# Substitutions in a minibinder against ribosomal protein bS6

The target is bacterial small ribosomal subunit protein bS6.

Target sequence: MASSYRAIVVLNPTLGDEGLTALTDSIKAKVESSATIDSLDVLGMKQLAYEIEDQRNGYYVQINFTAEGDFPSELERVLNITDGVLRYLVVRIGE

Starting binder sequence: GPDYTREEIERIAREWRERIRRRLIRKGFTDEKKIEIIILIVFGEALDAGKVTEEEIDKYVEEL

Here is the predicted structure of the unmutated complex.
Amino acid sequence: MASSYRAIVVLNPTLGDEGLTALTDSIKAKVESSATIDSLDVLGMKQLAYEIEDQRNGYYVQINFTAEGDFPSELERVLNITDGVLRYLVVRIGE
Amino acid sequence: GPDYTREEIERIAREWRERIRRRLIRKGFTDEKKIEIIILIVFGEALDAGKVTEEEIDKYVEEL
């Protein structure tokens, strides 16, 4: 049974414009490989509540997707080891 | 959103961290690492909106 999820990923601004685009596309491709993307929104630079890796800002990307099985957990594992990802959140949304 | 000084951000974060945490626990979140990430994200949205208020925080928590 498929469920709806939201991933919010905070990317390191030191990647620069090209690096941020490339990483966003890589994450998008990972999600597309096993799930259906319902929307992808680049929210842009936002202030962080705390410095992370000497950054006061992060580049926010939001992906809403529909997935079955344990793909959301797989995505979390991938993001956890992905260079350039400062933080990530994957939550199940509405039914 | 408005430019907050680092000192202002830290003060506001100290004031709101436990409020957000309790709200998340009440909503059913149990993973401590996930709770900390949600606090970061919710707070970032509120800072960007220029409104760190009960209503704004509740809005972002409910959208999760």

All structures and outcomes here are computed predictions, plausible but untested by experiment.

## R6W

Binder R6, in helix 1, hydrogen-bonds to the backbone of target L48 and rests against the like-charged target R56. What is the predicted effect of R6W on binding?

Neutral. Tryptophan lies against target Y50, E51 and R56, perhaps making up for the lost hydrogen bond with added packing and less repulsion. The starting design remains the current lead.

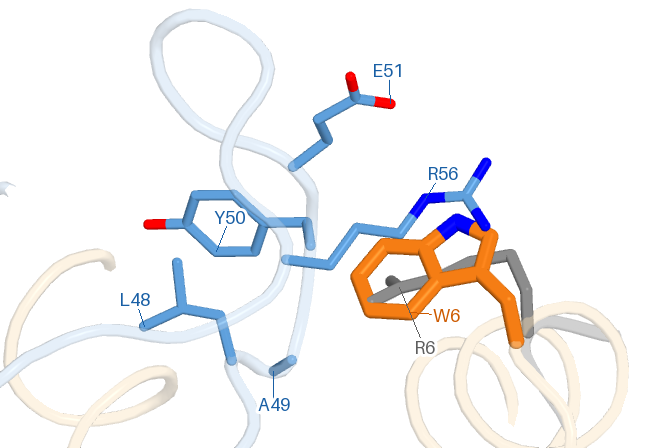
R6W, with the old side chain gray, the new one orange, and target residues, including L48, Y50, E51 and R56, blue. Here and below, any dashes link polar atoms that lie close in one sampled model; the text follows the consensus of the predictions, so the two can differ.

## L40H

Binder L40, in helix 2, nestles among target L48, A49, Y50 and R87. Would you expect L40H to destabilise the complex?

Yes, the complex is likely destabilised. The model cannot place this variant reliably, so its contacts are unknown. Polar histidine may suit this largely nonpolar site poorly.

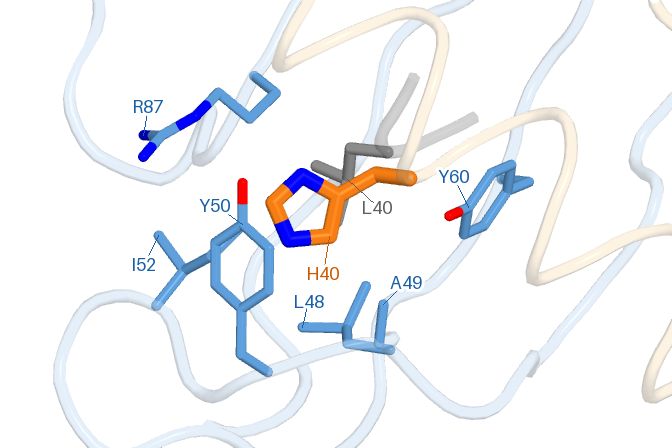
L40H amid target L48, A49, Y50 and R87.

## I38A

Binder I38, in helix 2, presses against target L89. If I introduce I38A, does binding go down?

No, predicted binding rises sharply, and I38A enters the current lead. Alanine only grazes L89, while binder L64 gains a backbone hydrogen bond to target R6. Removing bulk may let the binder settle more comfortably against the target's strands.

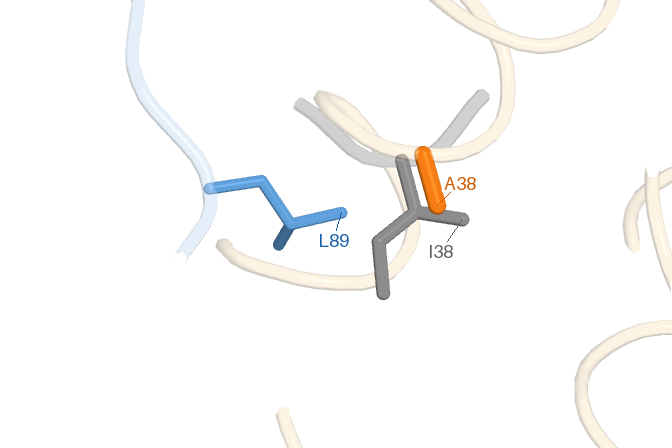
I38A beside target L89.

## I37E

Binder I37, in helix 2, now touches target R87 and Y88. If the current lead acquires I37E, which way does binding move?

Downward, the model predicts. Glutamate contacts target R87 and L89 and forms a salt bridge with R87. That pairing may not repay the cost of drawing a charged group out of water.

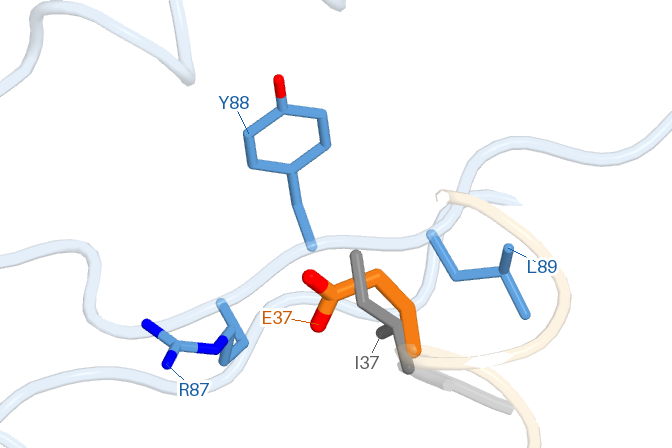
I37E near target R87, Y88 and L89.

## D3E

Binder D3, in the opening loop, only brushes target Q47. What is the predicted effect of D3E on binding?

Neutral. Glutamate keeps both the charge and the faint contact, so its extra length probably changes little.

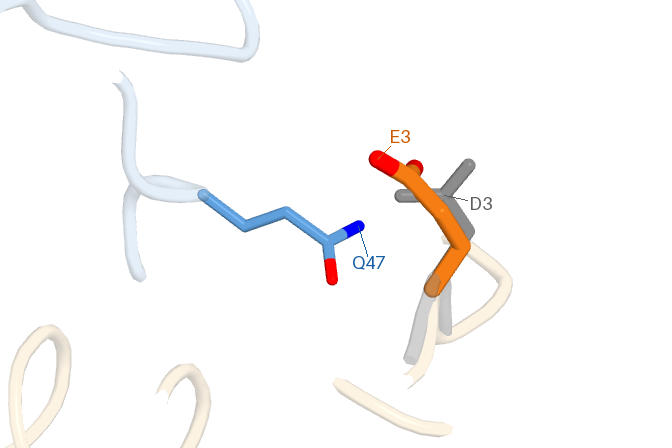
D3E beside target Q47.

## D48Q

Binder D48, in helix 2, lies against target K46 and forms a salt bridge with it. Would you expect D48Q to destabilise the complex?

Yes, modelled stability falls. Glutamine loses the bridge and hardly reaches target M45 and K46, suggesting that the negative charge matters here.

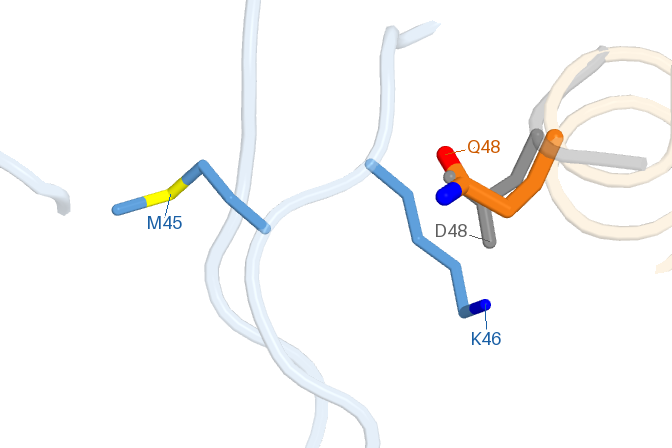
D48Q with target M45 and K46.

## L40Y

Binder L40 sits between target R87 and the target loop carrying L48, A49 and Y50. If I introduce L40Y, does binding go down?

Yes, predicted binding drops steeply. Tyrosine keeps those neighbours and adds target I52, but binder Y4 loses its backbone hydrogen bond to target Q47, and binder I9 leaves Q47 and A49. The larger ring seems to lever the nearby interface apart.

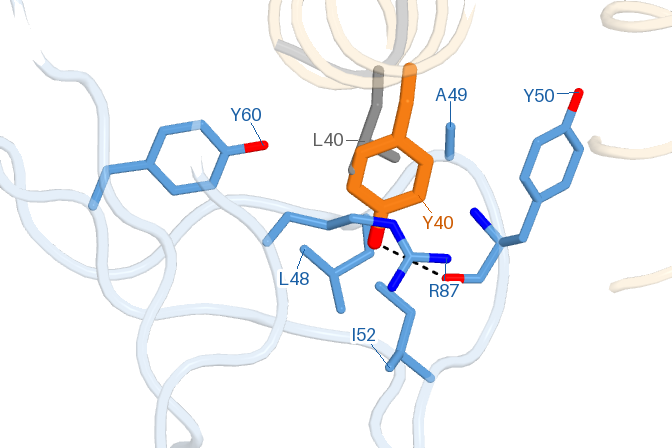
L40Y amid target L48, A49, Y50, I52 and R87.

## I9M

Binder I9, in helix 1, rests on target Q47 and A49. Supposing the current lead acquires I9M, where does binding go?

Far downward, in the prediction. Methionine touches the same residues, but the backbone hydrogen bond from binder Y4 to target Q47 disappears. Stiffer, branched isoleucine may hold this corner in place better.

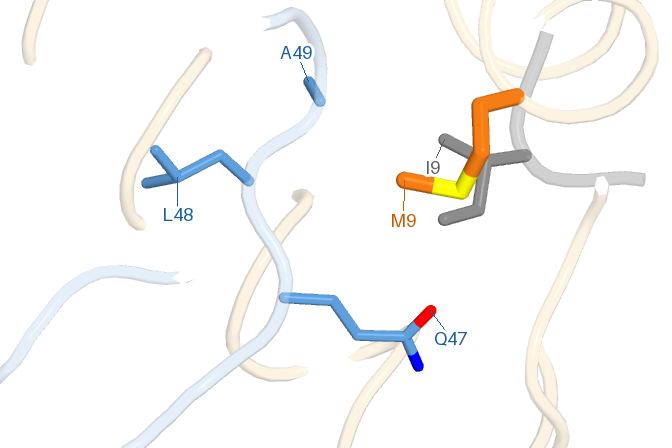
I9M near target Q47, L48 and A49.

## G44Q

Binder G44, in helix 2, lies just within reach of target K46, Q47 and Y60. What is the computed effect of G44Q on binding?

Strongly negative. Glutamine leans on K46, but binder Y4, L40 and I41 lose their respective contacts with target Q47, R87 and Y60. Having no side chain probably lets glycine bring the helix close.

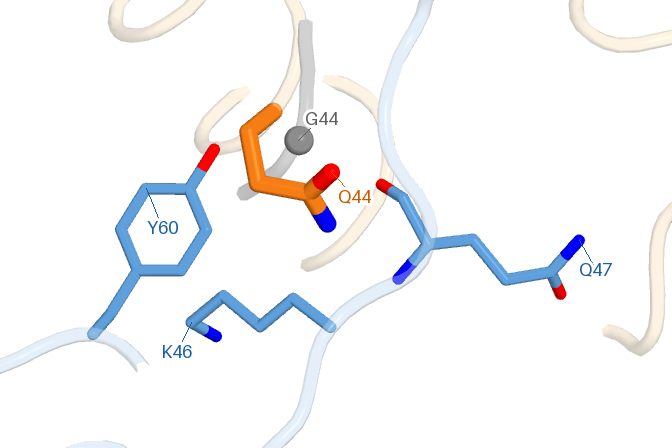
G44Q with target K46, Q47 and Y60.

## K34Q

Binder K34, in helix 2, forms a salt bridge with target E76, touches target L89 and hydrogen-bonds to the backbone of target V90. Would you expect K34Q to destabilise the complex?

No, predicted stability stays about the same, and the current lead keeps lysine. Glutamine preserves the L89 contact and the hydrogen bond, so the salt bridge appears dispensable.

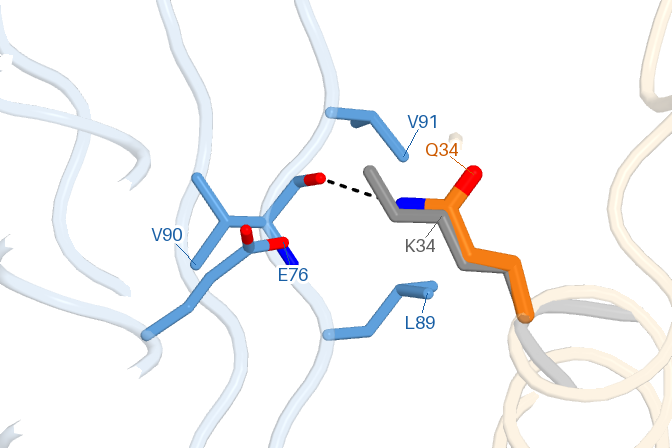
K34Q near target E76, L89, V90 and V91.

## K34N

This step starts from the same binder lysine, reaching target E76, L89 and V90. If I introduce K34N, does binding go down?

Yes, it is predicted to drop. Asparagine retains only L89, and binder E45 stops packing against target K46. One carbon shorter than glutamine, asparagine probably cannot reach the V90 backbone.

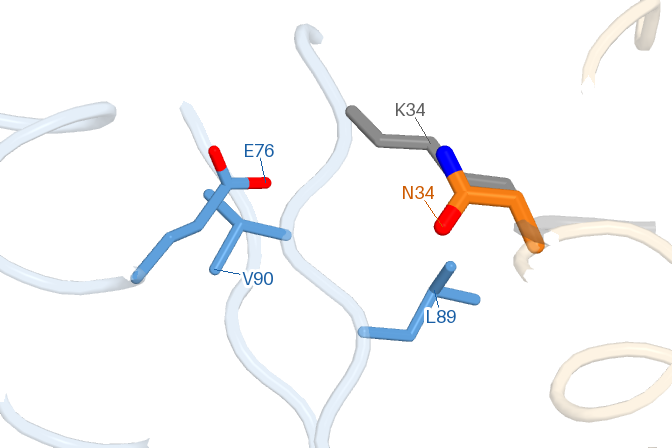
K34N near target E76, L89 and V90.

## A38L

Binder A38 makes only glancing contact with target L89. If the current lead acquires A38L, which way does binding move?

Sharply downward, the model predicts. Leucine restores packing against L89, but binder F29 and D48 lose theirs against target V91 and K46, respectively. As with isoleucine, bulk here seems to prop the binder away.

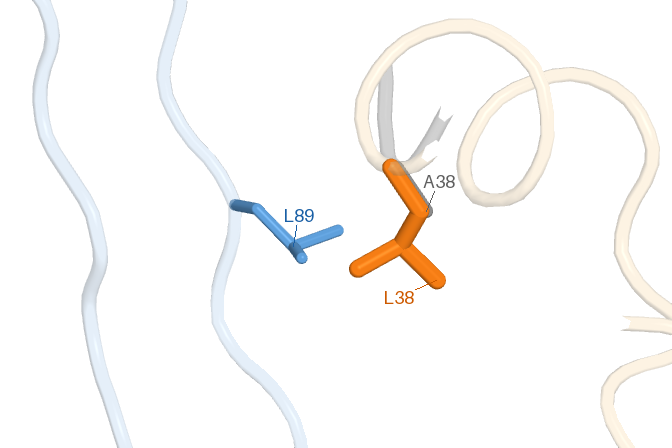
A38L beside target L89.

## P2I

Binder P2, in the opening loop, scarcely meets target Q47. What is the predicted effect of P2I on binding?

Negative. Isoleucine makes the same marginal contact, so the contacts do not explain the loss.

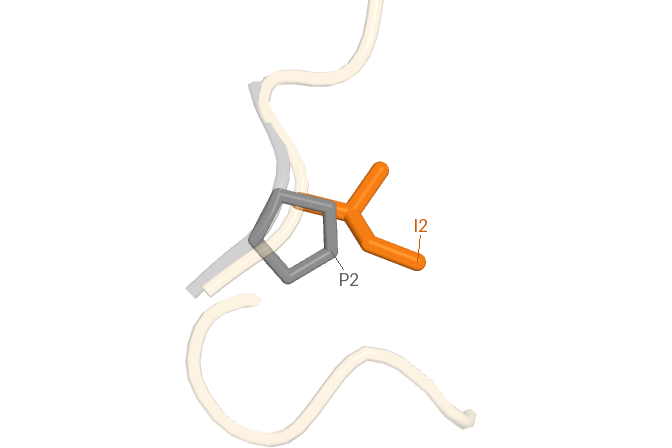
P2I, with no target residue near enough to be drawn.

## E45M

Binder E45, in helix 2, rests against target K46 in a salt bridge. Would you expect E45M to destabilise the complex?

No, the model has it stabilised, and E45M joins the current lead. Methionine gives up the bridge but spans target L43, K46 and Y60. Covering this broader nonpolar surface probably outweighs the lost charge pair.

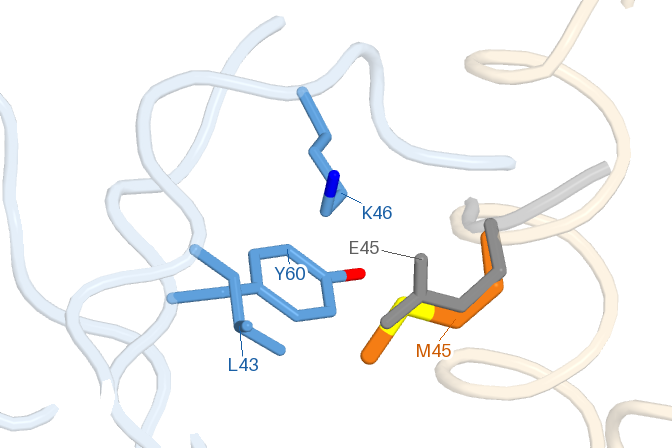
E45M with target L43, K46 and Y60.

## E63D

Binder E63, in helix 3, hydrogen-bonds through its backbone to target R6. If I introduce E63D, does binding go down?

No, predicted binding holds steady, and the substitution is not kept. Aspartate makes the same bond, which presumably depends little on side-chain length.

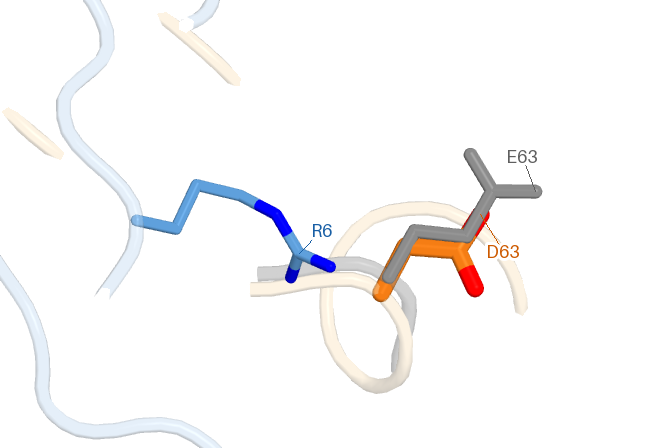
E63D beside target R6.

## R6K

Binder R6 still bonds to the backbone of target L48 and lies against target R56. Were the current lead to acquire R6K, where would binding move?

Probably nowhere: the prediction is flat, and arginine stays. Lysine touches R56 without the hydrogen bond. Together with R6W, this step suggests a tolerant position.

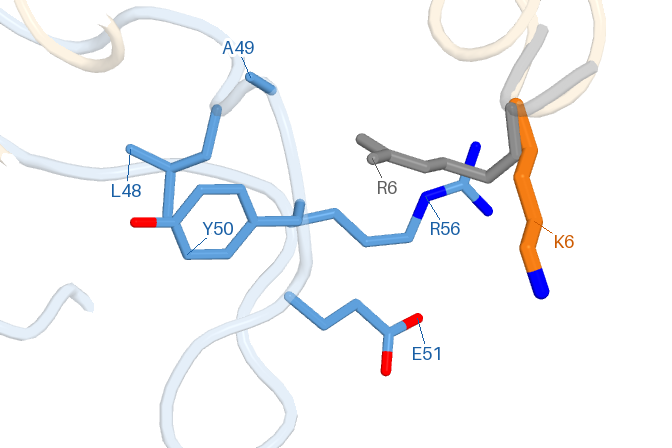
R6K near target L48, E51 and R56.

## L40W

Binder L40 remains surrounded by target L48, A49, Y50 and R87. What is the modelled effect of L40W on binding?

Strongly negative. Tryptophan adds target V10 and I52, but binder I9 loses target Q47, binder I41 loses target Y60, and binder I37 shifts from target R87 to L89. Like tyrosine, it seems too large to fit without displacing its neighbours.

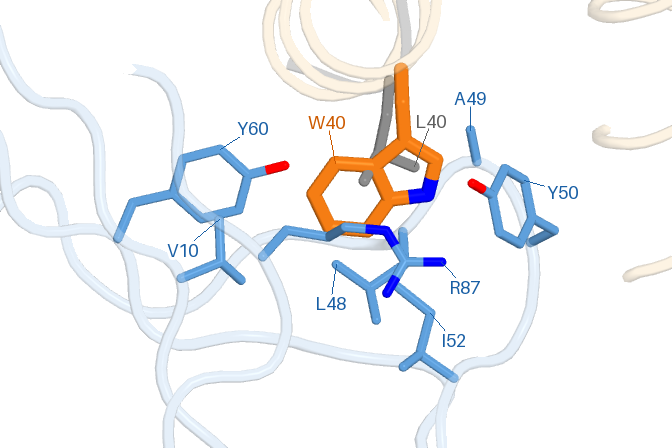
L40W amid target V10, L48, A49, Y50, I52 and R87.

## F43L

Binder F43, in helix 2, covers target A49. Would you expect F43L to destabilise the complex?

No, predicted stability rises, and F43L joins the current lead. Leucine also covers A49, so the contacts leave the gain unexplained, though a smaller side chain may fit this loop more easily.

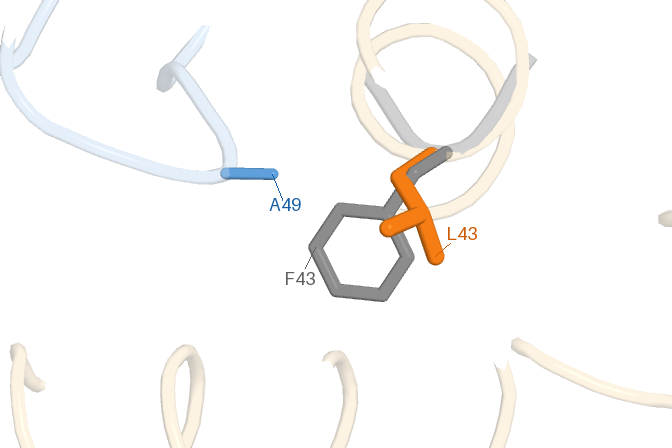
F43L beside target A49.

## I38A/F43L/E45M

The best design overall carries I38A/F43L/E45M. Its interface is modelled with confidence, and it is predicted to bind far better than the start.

Final binder sequence: GPDYTREEIERIAREWRERIRRRLIRKGFTDEKKIEIAILIVLGMALDAGKVTEEEIDKYVEEL

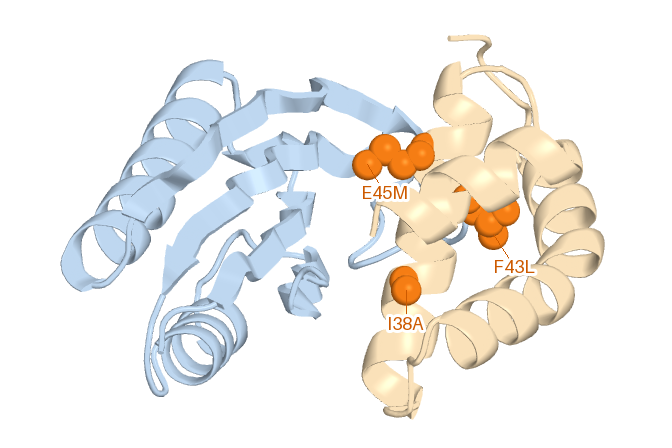
The final complex, with the target pale blue, the binder pale orange and the I38A/F43L/E45M side chains as orange spheres.

What does this target want from a binder?

The predictions favor a closely seated helix 2 with moderately sized nonpolar side chains: binder I37 and I41 against the target's strands, L40 and L43 against the loop around target A49, and M45 across target L43, K46 and Y60. Binder positions 38 and 44 do best small, as alanine and glycine, and position 9 prefers isoleucine to methionine.

Around this core, they favor a negative charge at binder 48 for target K46, and a hydrogen-bond donor at binder 34 long enough to reach the backbone of target V90. Binder Y4, E63 and L64 supply backbone hydrogen bonds, while positions 3, 6 and 63 tolerate the substitutions tried.

The predictions argue against bulk at binder 38 or 44, aromatic rings at 40, glutamate at 37 and isoleucine in place of P2. A larger side chain that gains local contacts here often costs others elsewhere.